Side-chain swaps in a minibinder against a Bacillaceae group-specific protein

Target, a group-specific protein from Bacillaceae: MENIDKDIEKFLEILNAVENSWNTDVLEKIAYGTIFFKCLQDTNDNKHYLKCLIQDSLSIVDSLCQKSQRYFYFILRSYIENFFRALLQLEDTDATGVMKLLRNGKKIIEKYDEISGLYEKIEEAYSECCLFVHSNIDSGDEINEFLKAILERNDFEDSGNTNAFLERFSEILDISIVIFLTCHTEMVDSSFYRRKDILKKILSEKNQEIFRKQLIAN

Starting binder, 64 residues: MSGEQKRLRAYVRQQFEQLMRDFPELPQFLEEAGVVINVYAHLGRPDLADYAAELREEFARRYQ

In silico complex, binder last:
């Protein structure tokens, strides 16, 4: 755990070798957010969807390295679904449909005034992903047109678009953290038992305040 | 109508077919359909919001 600074430095080194125009502050936020869910995964018996969430987070960054809006939205949609499954602590065999999954997530989130309105931000992001994915040609109509479309990977014309999408994901990730630490305060507290200094490095000042208030309310 | 619009309208219809499967009671379906309409309006897609409103009425007739 004292190696978190080295882990962040390594994460940035890897990504800067691939792309040199990143907003480094946003990349750091993403790295810290990924570590947050990794710590939860390490200490939680129900690990499956936390693992999926972490893998999706890293795959989203890779989609920006590939300059692919298609992959960004496809993986972000998966991220949001896996977030709600982790939030609801579902077993990996759960067959709940997406619309019911989102409704159940809303019910949990709306119990807390501190995070009211955050569900709608994730729901709108989810719908945005779905509209993008379904607006494109799929393989059902013409295999070669679909193949051509996925091989034409460059949907971003400059680095400004890449960083805009990076910031978009960073926002969704931060919302995910706030919702999770609010809804599962005891799990977060237990996962960072004797490691509160690490949690202070991971969480923004705002999120630390929310967490402290939730601990008192318990 | 463009190919993109045809695909999006097909997706919205598929979305409503899933709503029926997830919400077999008419009052819950109507509520959830209203949420879908509002989301499309917030996304700046009044065309899809209008289509979703048409589907809400169409699908409501299938209950009972």
């Amino acid at each position: 755990m004292e190696n978190i600074d080295k882990d962040i430095e390594k994460f940035l080194e890897i990504l800067n070798a691939v792309e040199n125009s990143w907003n480094t502050d946003v990349l750091e936020k993403i790295a810290y957010g990924t570590i947050f869910f990794k710590c939860l995964q390490d200490t939680n018996d129900n690990k499956h969807y936390l693992k999926c969430l972490i893998q999706d987070s890293l795959s989203i960054v890779d989609s920006l390295c590939q300059k692919s809006q298609r992959y960004f939205y496809f993986i972000l949609r998966s991220y949001i679904e896996n977030f709600f499954r982790a939030l609801l602590q579902l077993e990996d065999t759960d067959a709940t449909g997406v619309m019911k999954l989102l409704r159940n997530g809303k019910k949990i989130i709306e119990k807390y005034d501190e995070i009211s309105g955050l569900y709608e931000k994730i729901e709108e992001a989810y719908s945005e992903c779905c509209l993008f994915v379904h607006s494109n040609i799929d393989s059902g109509d013409e295999i070669n047109e679909f193949l051509k479309a996925i091989l034409e990977r460059n949907d971003f014309e400059d680095s400004g678009n890449t960083n805009a999408f990076l910031e978009r994901f960073s926002e969704i990730l931060d919302i995910s953290i706030v919702i999770f630490l609010t809804c599962h305060t005891e799990m977060v507290d237990s996962s960072f038992y004797r490691r509160k200094d690490i949690l202070k490095k991971i969480l923004s000042e705002k999120n630390q305040e929310i967490f402290r208030k939730q601990l008192i309310a318990n | 109508m463009s190919g993109e619009q045809k695909r999006l309208r097909a997706y919205v219809r598929q979305q409503f077919e899933q709503l029926m499967r997830d919400f077999p009671e008419l009052p819950q379906f109507l509520e959830e359909a209203g949420v879908v309409i509002n989301v499309y309006a917030h996304l700046g897609r009044p065309d899809l919001a209008d289509y979703a409103a048409e589907l809400r009425e169409e699908f409501a007739r299938r209950y009972q």

The target site was mostly helical, with hydrophobic M99 and L131 alongside charged R103, K106 and E123. Binder helix 1 reached from target H134 and S135 to M99, helix 2 lay against R103, E123 and S127, and all three binder helices met L131. The structures and binding changes described here were computed, not measured. Each trial was built on the best design so far, called the reference.

Trial 1. The swap V35->R replaced a helix 2 valine that grazed target E123. There was reason to expect that it made binding neither stronger nor weaker, and it was not kept. The arginine lay against target K106, where repulsion between like charges may have offset the added contact.

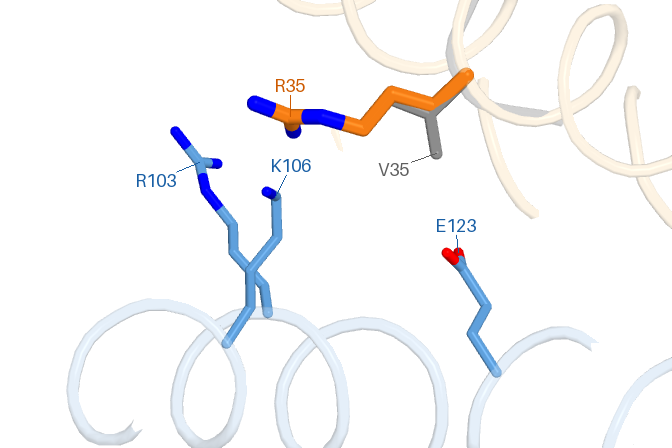
V35->R, with the old side chain gray, the new one orange, and target R103, K106 and E123 blue. The close-ups each come from a single predicted structure, whose polar contacts are dashed; the text follows the consensus of the predictions, so the two can differ.

Trial 2. L8->Q altered a helix 1 leucine resting on target L131, H134 and S135, and V39->F altered a helix 2 valine against target E123. Judged against the reference, the pair conferred diminished predicted binding. The variant could not be placed reliably. Lost hydrophobic contact at position 8 or crowding at 39 could have been responsible.

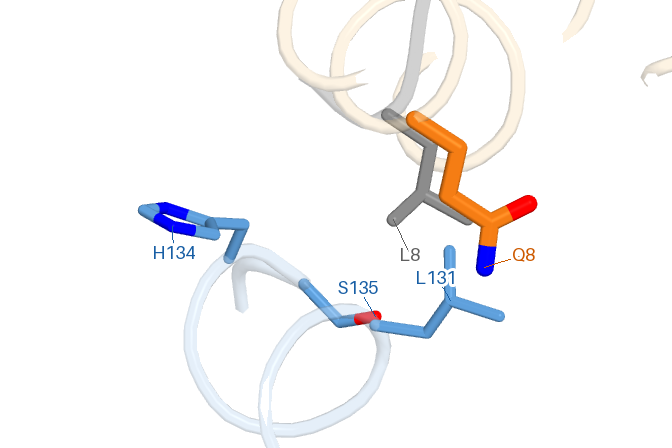
L8->Q with target L131, H134 and S135.

Trial 3. D22->E lengthened a helix 1 aspartate that only brushed target G97, M99 and K100. The computed binding outcome, relative to the reference, was a loss. The charge was unchanged, and no dependable structure emerged to explain the result.

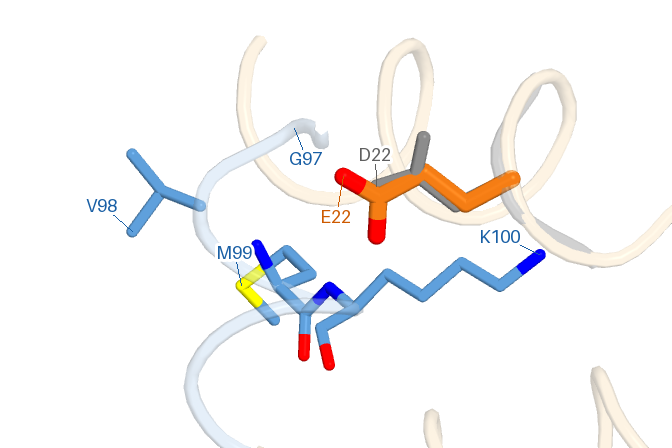
D22->E, overlaid on the reference pose, with target G97, V98, M99 and K100.

Trial 4. Q15->M and D22->Y changed two helix 1 residues in marginal contact with the target, the first at M99 and the second at G97, M99 and K100. In simulations of the complex, the variant was predicted to bind less favorably than the reference. Its placement was uncertain, though the tyrosine ring may have fitted poorly there.

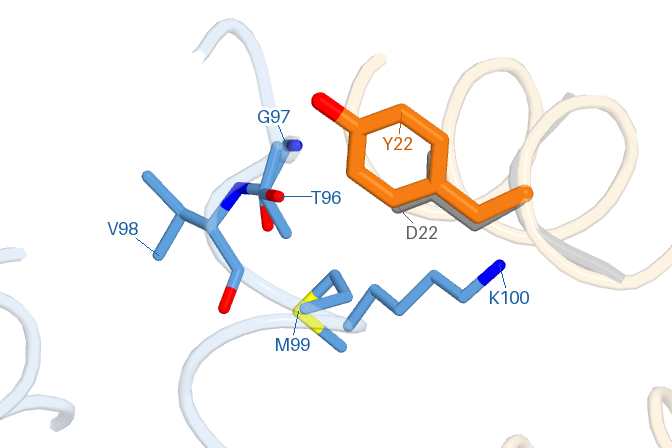
D22->Y, overlaid on the reference pose, with target T96 through K100.

Trial 5. E4->S shortened a helix 1 residue touching target S135, while L43->R replaced a helix 2 leucine lying on target E124 and S127. The pair amounted to a predicted downgrade to binding. Arginine might seem suited to this acidic surface, but the new contacts were unresolved and neither swap could be singled out.

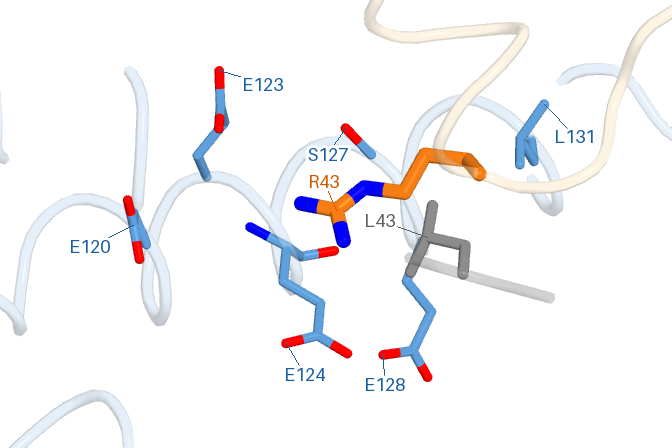
L43->R with target E120, E123, E124, S127, E128 and L131.

Trial 6. D22->E and V35->R were combined, replacing residues that skimmed target G97, M99 and K100, and target E123, respectively. The model predicted greatly improved binding, and this variant became the reference. Binder E22 rested against target G97 and M99 and hydrogen-bonded to the backbone of V98, M99 and K100. These residues begin a helix, where exposed amide groups typically welcome a carboxylate. Binder R35 touched target K106 and formed a salt bridge with E123. Neither swap had helped alone, which suggested that the two anchors supported each other in seating the binder.

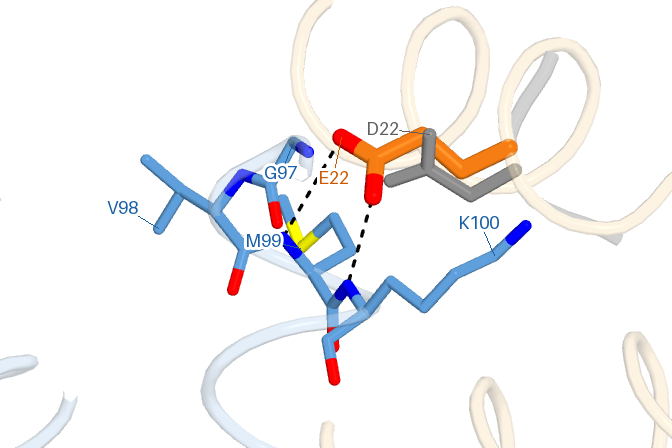
D22->E with target G97, V98, M99 and K100.

Trial 7. Y11->T removed a helix 1 ring that covered target C130, L131 and H134. Binding was expected to be much weaker than that of the reference. No trustworthy arrangement was obtained, and threonine was probably too small to span that patch.

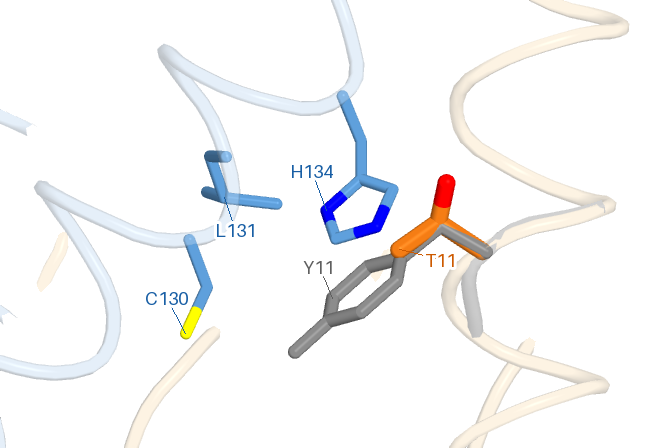
Y11->T, overlaid on the reference pose, with target C130, L131 and H134.

Trial 8. Q28->E put a negative charge on a helix 2 residue at the fringe of target R103. Judged against the reference, it conferred improved predicted binding and was carried forward with E22 and R35. The glutamate still only grazed R103, so direct contacts did not explain the gain. Longer-range attraction to the arginine was a plausible cause.

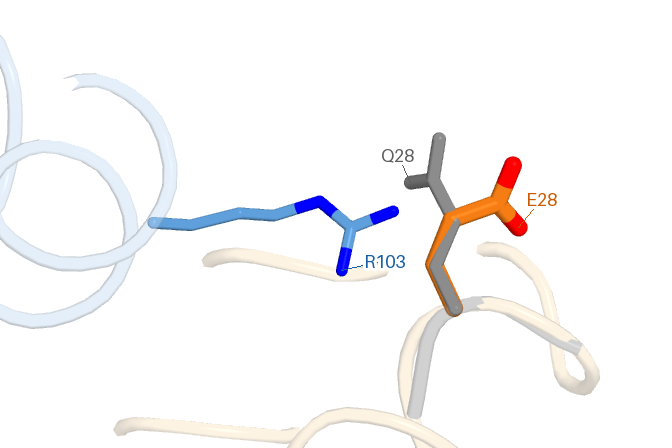
Q28->E with target R103.

Trial 9. E22->D shortened the residue bonded to the target backbone at V98, M99 and K100, and R35->H replaced the salt-bridge partner of target E123. The computed outcome, relative to the reference, was a large loss of binding. Binder D22 kept the bonds to M99 and K100 but not V98, while H35 offered E123 a hydrogen bond in place of the salt bridge. Either shorter side chain may have loosened its anchor.

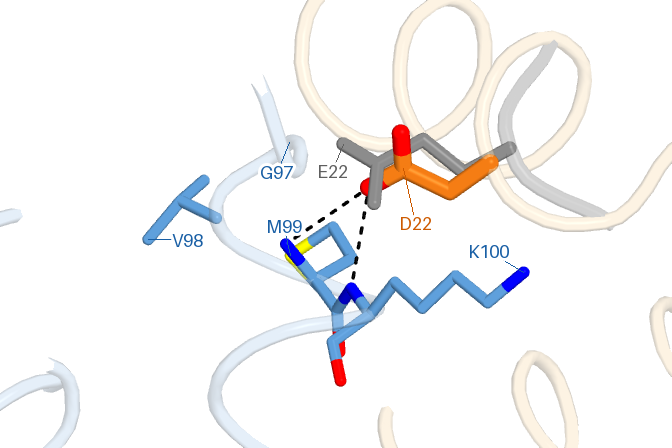
E22->D with target G97, V98, M99 and K100.

Trial 10. F23->N changed a loop residue nestled against target M99, K100 and R103, and Y40->T changed a helix 2 residue on target L131. In simulations, the variant was predicted to bind far less favorably than the reference. Its contacts were uncertain, but trading two rings for small polar groups probably reduced the cover over M99 and L131.

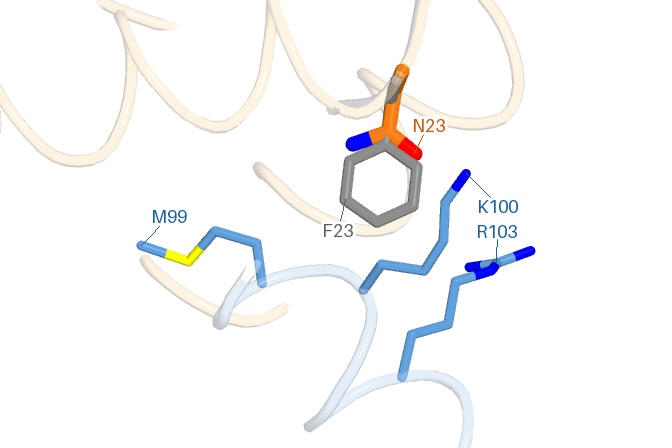
F23->N, overlaid on the reference pose, with target M99, K100 and R103.

Trial 11. E22->D was made alone, at the glutamate holding the target backbone from V98 to K100. It was a major downgrade to predicted binding. Aspartate again lay against target G97, M99 and K100 but missed the hydrogen bond to V98. With the charge conserved, the likely difference was the reach of glutamate's extra methylene group.

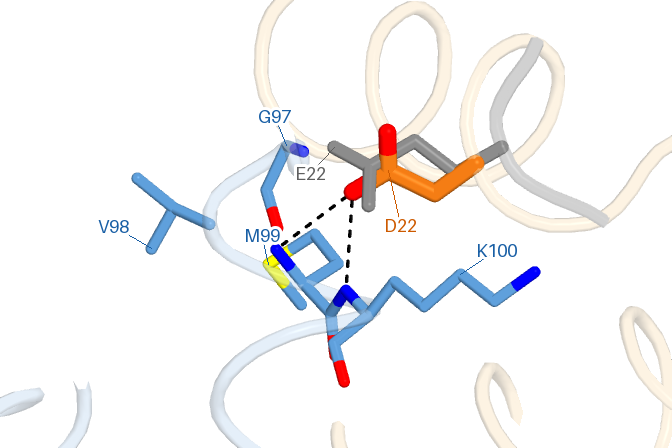
E22->D beside target G97 through K100.

Trial 12. Q15->W enlarged a helix 1 residue that now leaned on target M99, and E22->D shortened the glutamate bonded to the nearby target backbone. The model predicted severely impaired binding and gave no reliable geometry for the complex. Aspartate alone had sufficed for a large loss, so the effect of tryptophan remained unknown.

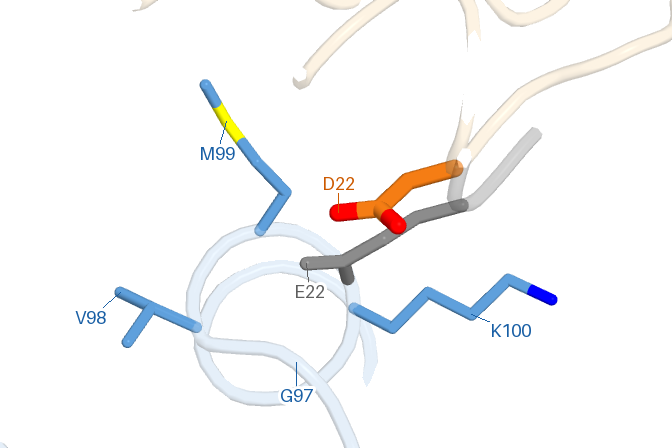
E22->D near target G97, V98, M99 and K100.

Trial 13. L19->A trimmed a helix 1 contact with target M99, and Y40->E replaced the ring on target L131. There was reason to expect that the pair made binding far weaker. The complex was poorly defined. Alanine may have left a gap, and glutamate may have brought an unwelcome charge beside the leucine.

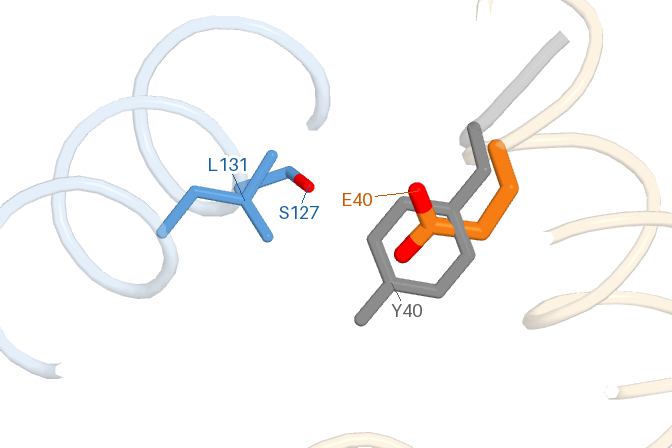
Y40->E with target S127 and L131.

Trial 14. Y11->L replaced the ring over target C130, L131 and H134, while L43->F enlarged the residue against target E124 and S127. Judged against the reference, they conferred sharply diminished predicted binding. New contacts could not be assigned. Leucine may have lacked the breadth of tyrosine, or phenylalanine may have crowded the target helix.

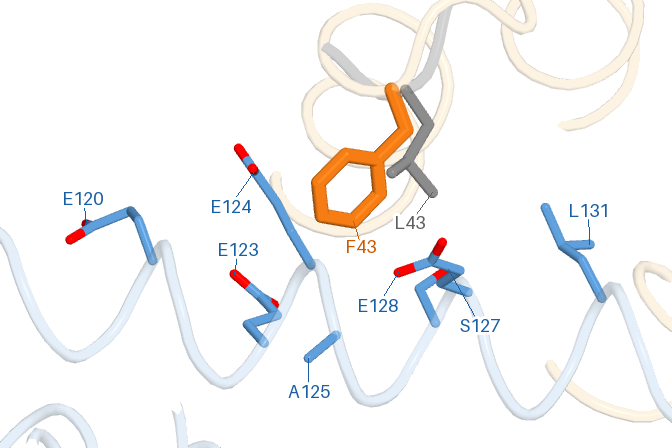
L43->F, overlaid on the reference pose, with target residues including E123, E124, S127 and E128.

Trial 15. E4->L and L19->F altered opposite ends of helix 1, at contacts with target S135 and M99, respectively. The modelled binding outcome, compared with the reference, was a heavy loss. With no credible placement, a hydrophobic group at a polar edge and excess bulk against M99 both remained possible causes.

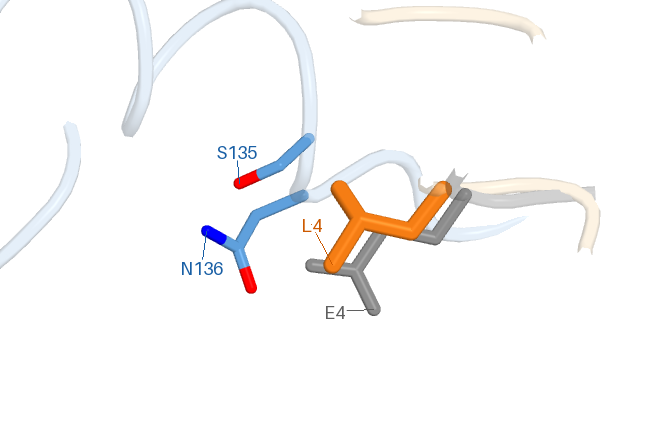
E4->L, overlaid on the reference pose, with target S135 and N136.

Trial 16. F23->Y added a hydroxyl to the ring against target M99, K100 and R103, and L48->A cut back the helix 3 contact with target L131. In simulations, the variant was predicted to bind much less favorably than the reference. Its geometry was unresolved. The hydroxyl may have been hard to accommodate, or alanine may have left L131 partly uncovered.

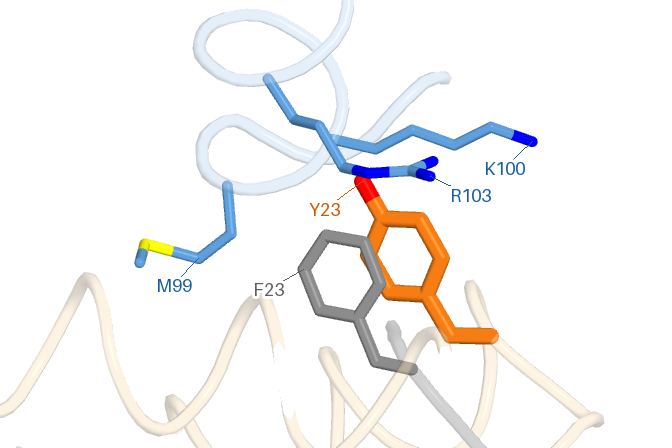
F23->Y with target M99, K100 and R103.

Trial 17. L8->Y and Y11->W enlarged helix 1 neighbors that shared target L131 and H134, with the first also touching S135 and the second C130. The pair represented a predicted downgrade to binding and was not kept. Binder Y8 retained L131 and S135 but lost H134, W11 retained C130 and H134 but lost L131, and binder E4 no longer rested on S135. The larger rings may have shifted this end of the helix.

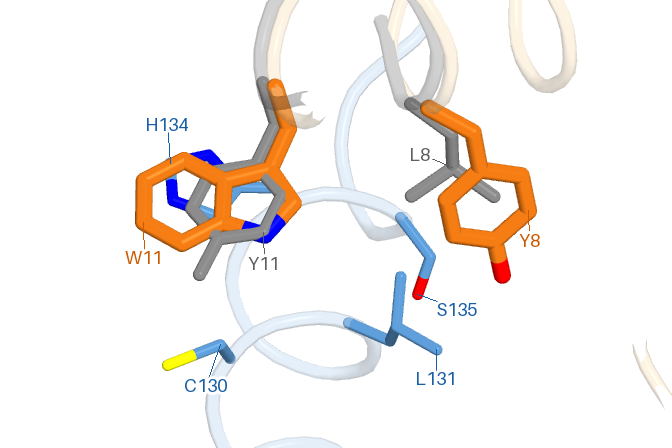
L8->Y and Y11->W with target C130, L131, H134 and S135.

The best design was that of trial 8, carrying D22->E, Q28->E and V35->R. It had a confidently modelled interface and was predicted to bind far better than the start.

Final binder: MSGEQKRLRAYVRQQFEQLMREFPELPEFLEEAGRVINVYAHLGRPDLADYAAELREEFARRYQ

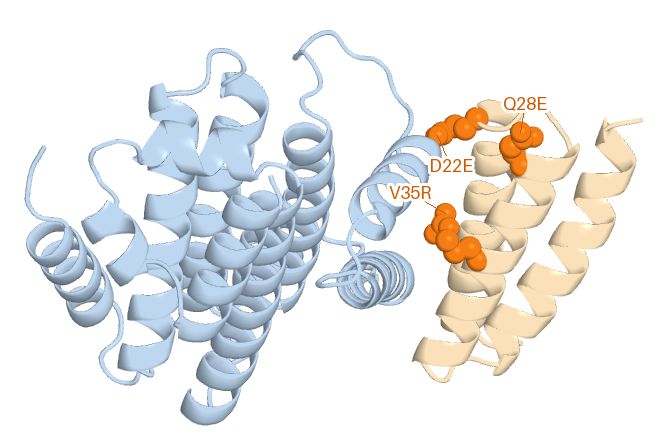
The final complex, with the target pale blue, the binder pale orange and the side chains that differ from the start as orange spheres.

For this target, the predictions favored two polar anchors together: glutamate at binder position 22, long enough to reach the target backbone from V98 to K100, and arginine at 35, paired with target E123. They also favored negative charge near target R103, where binder E31 and E32 formed salt bridges and E28 lay close by.

The preferred design kept hydrophobic cover over two patches, with binder L8, Y11, Y40 and L48 around target L131, and binder L19 and F23 on target M99. The clearest changes to avoid were shortening E22 to aspartate and replacing the Y11 ring with threonine. Smaller, more polar or bulkier replacements at the other hydrophobic contacts were also disfavored, although they were tried only in pairs and their separate costs remained unknown.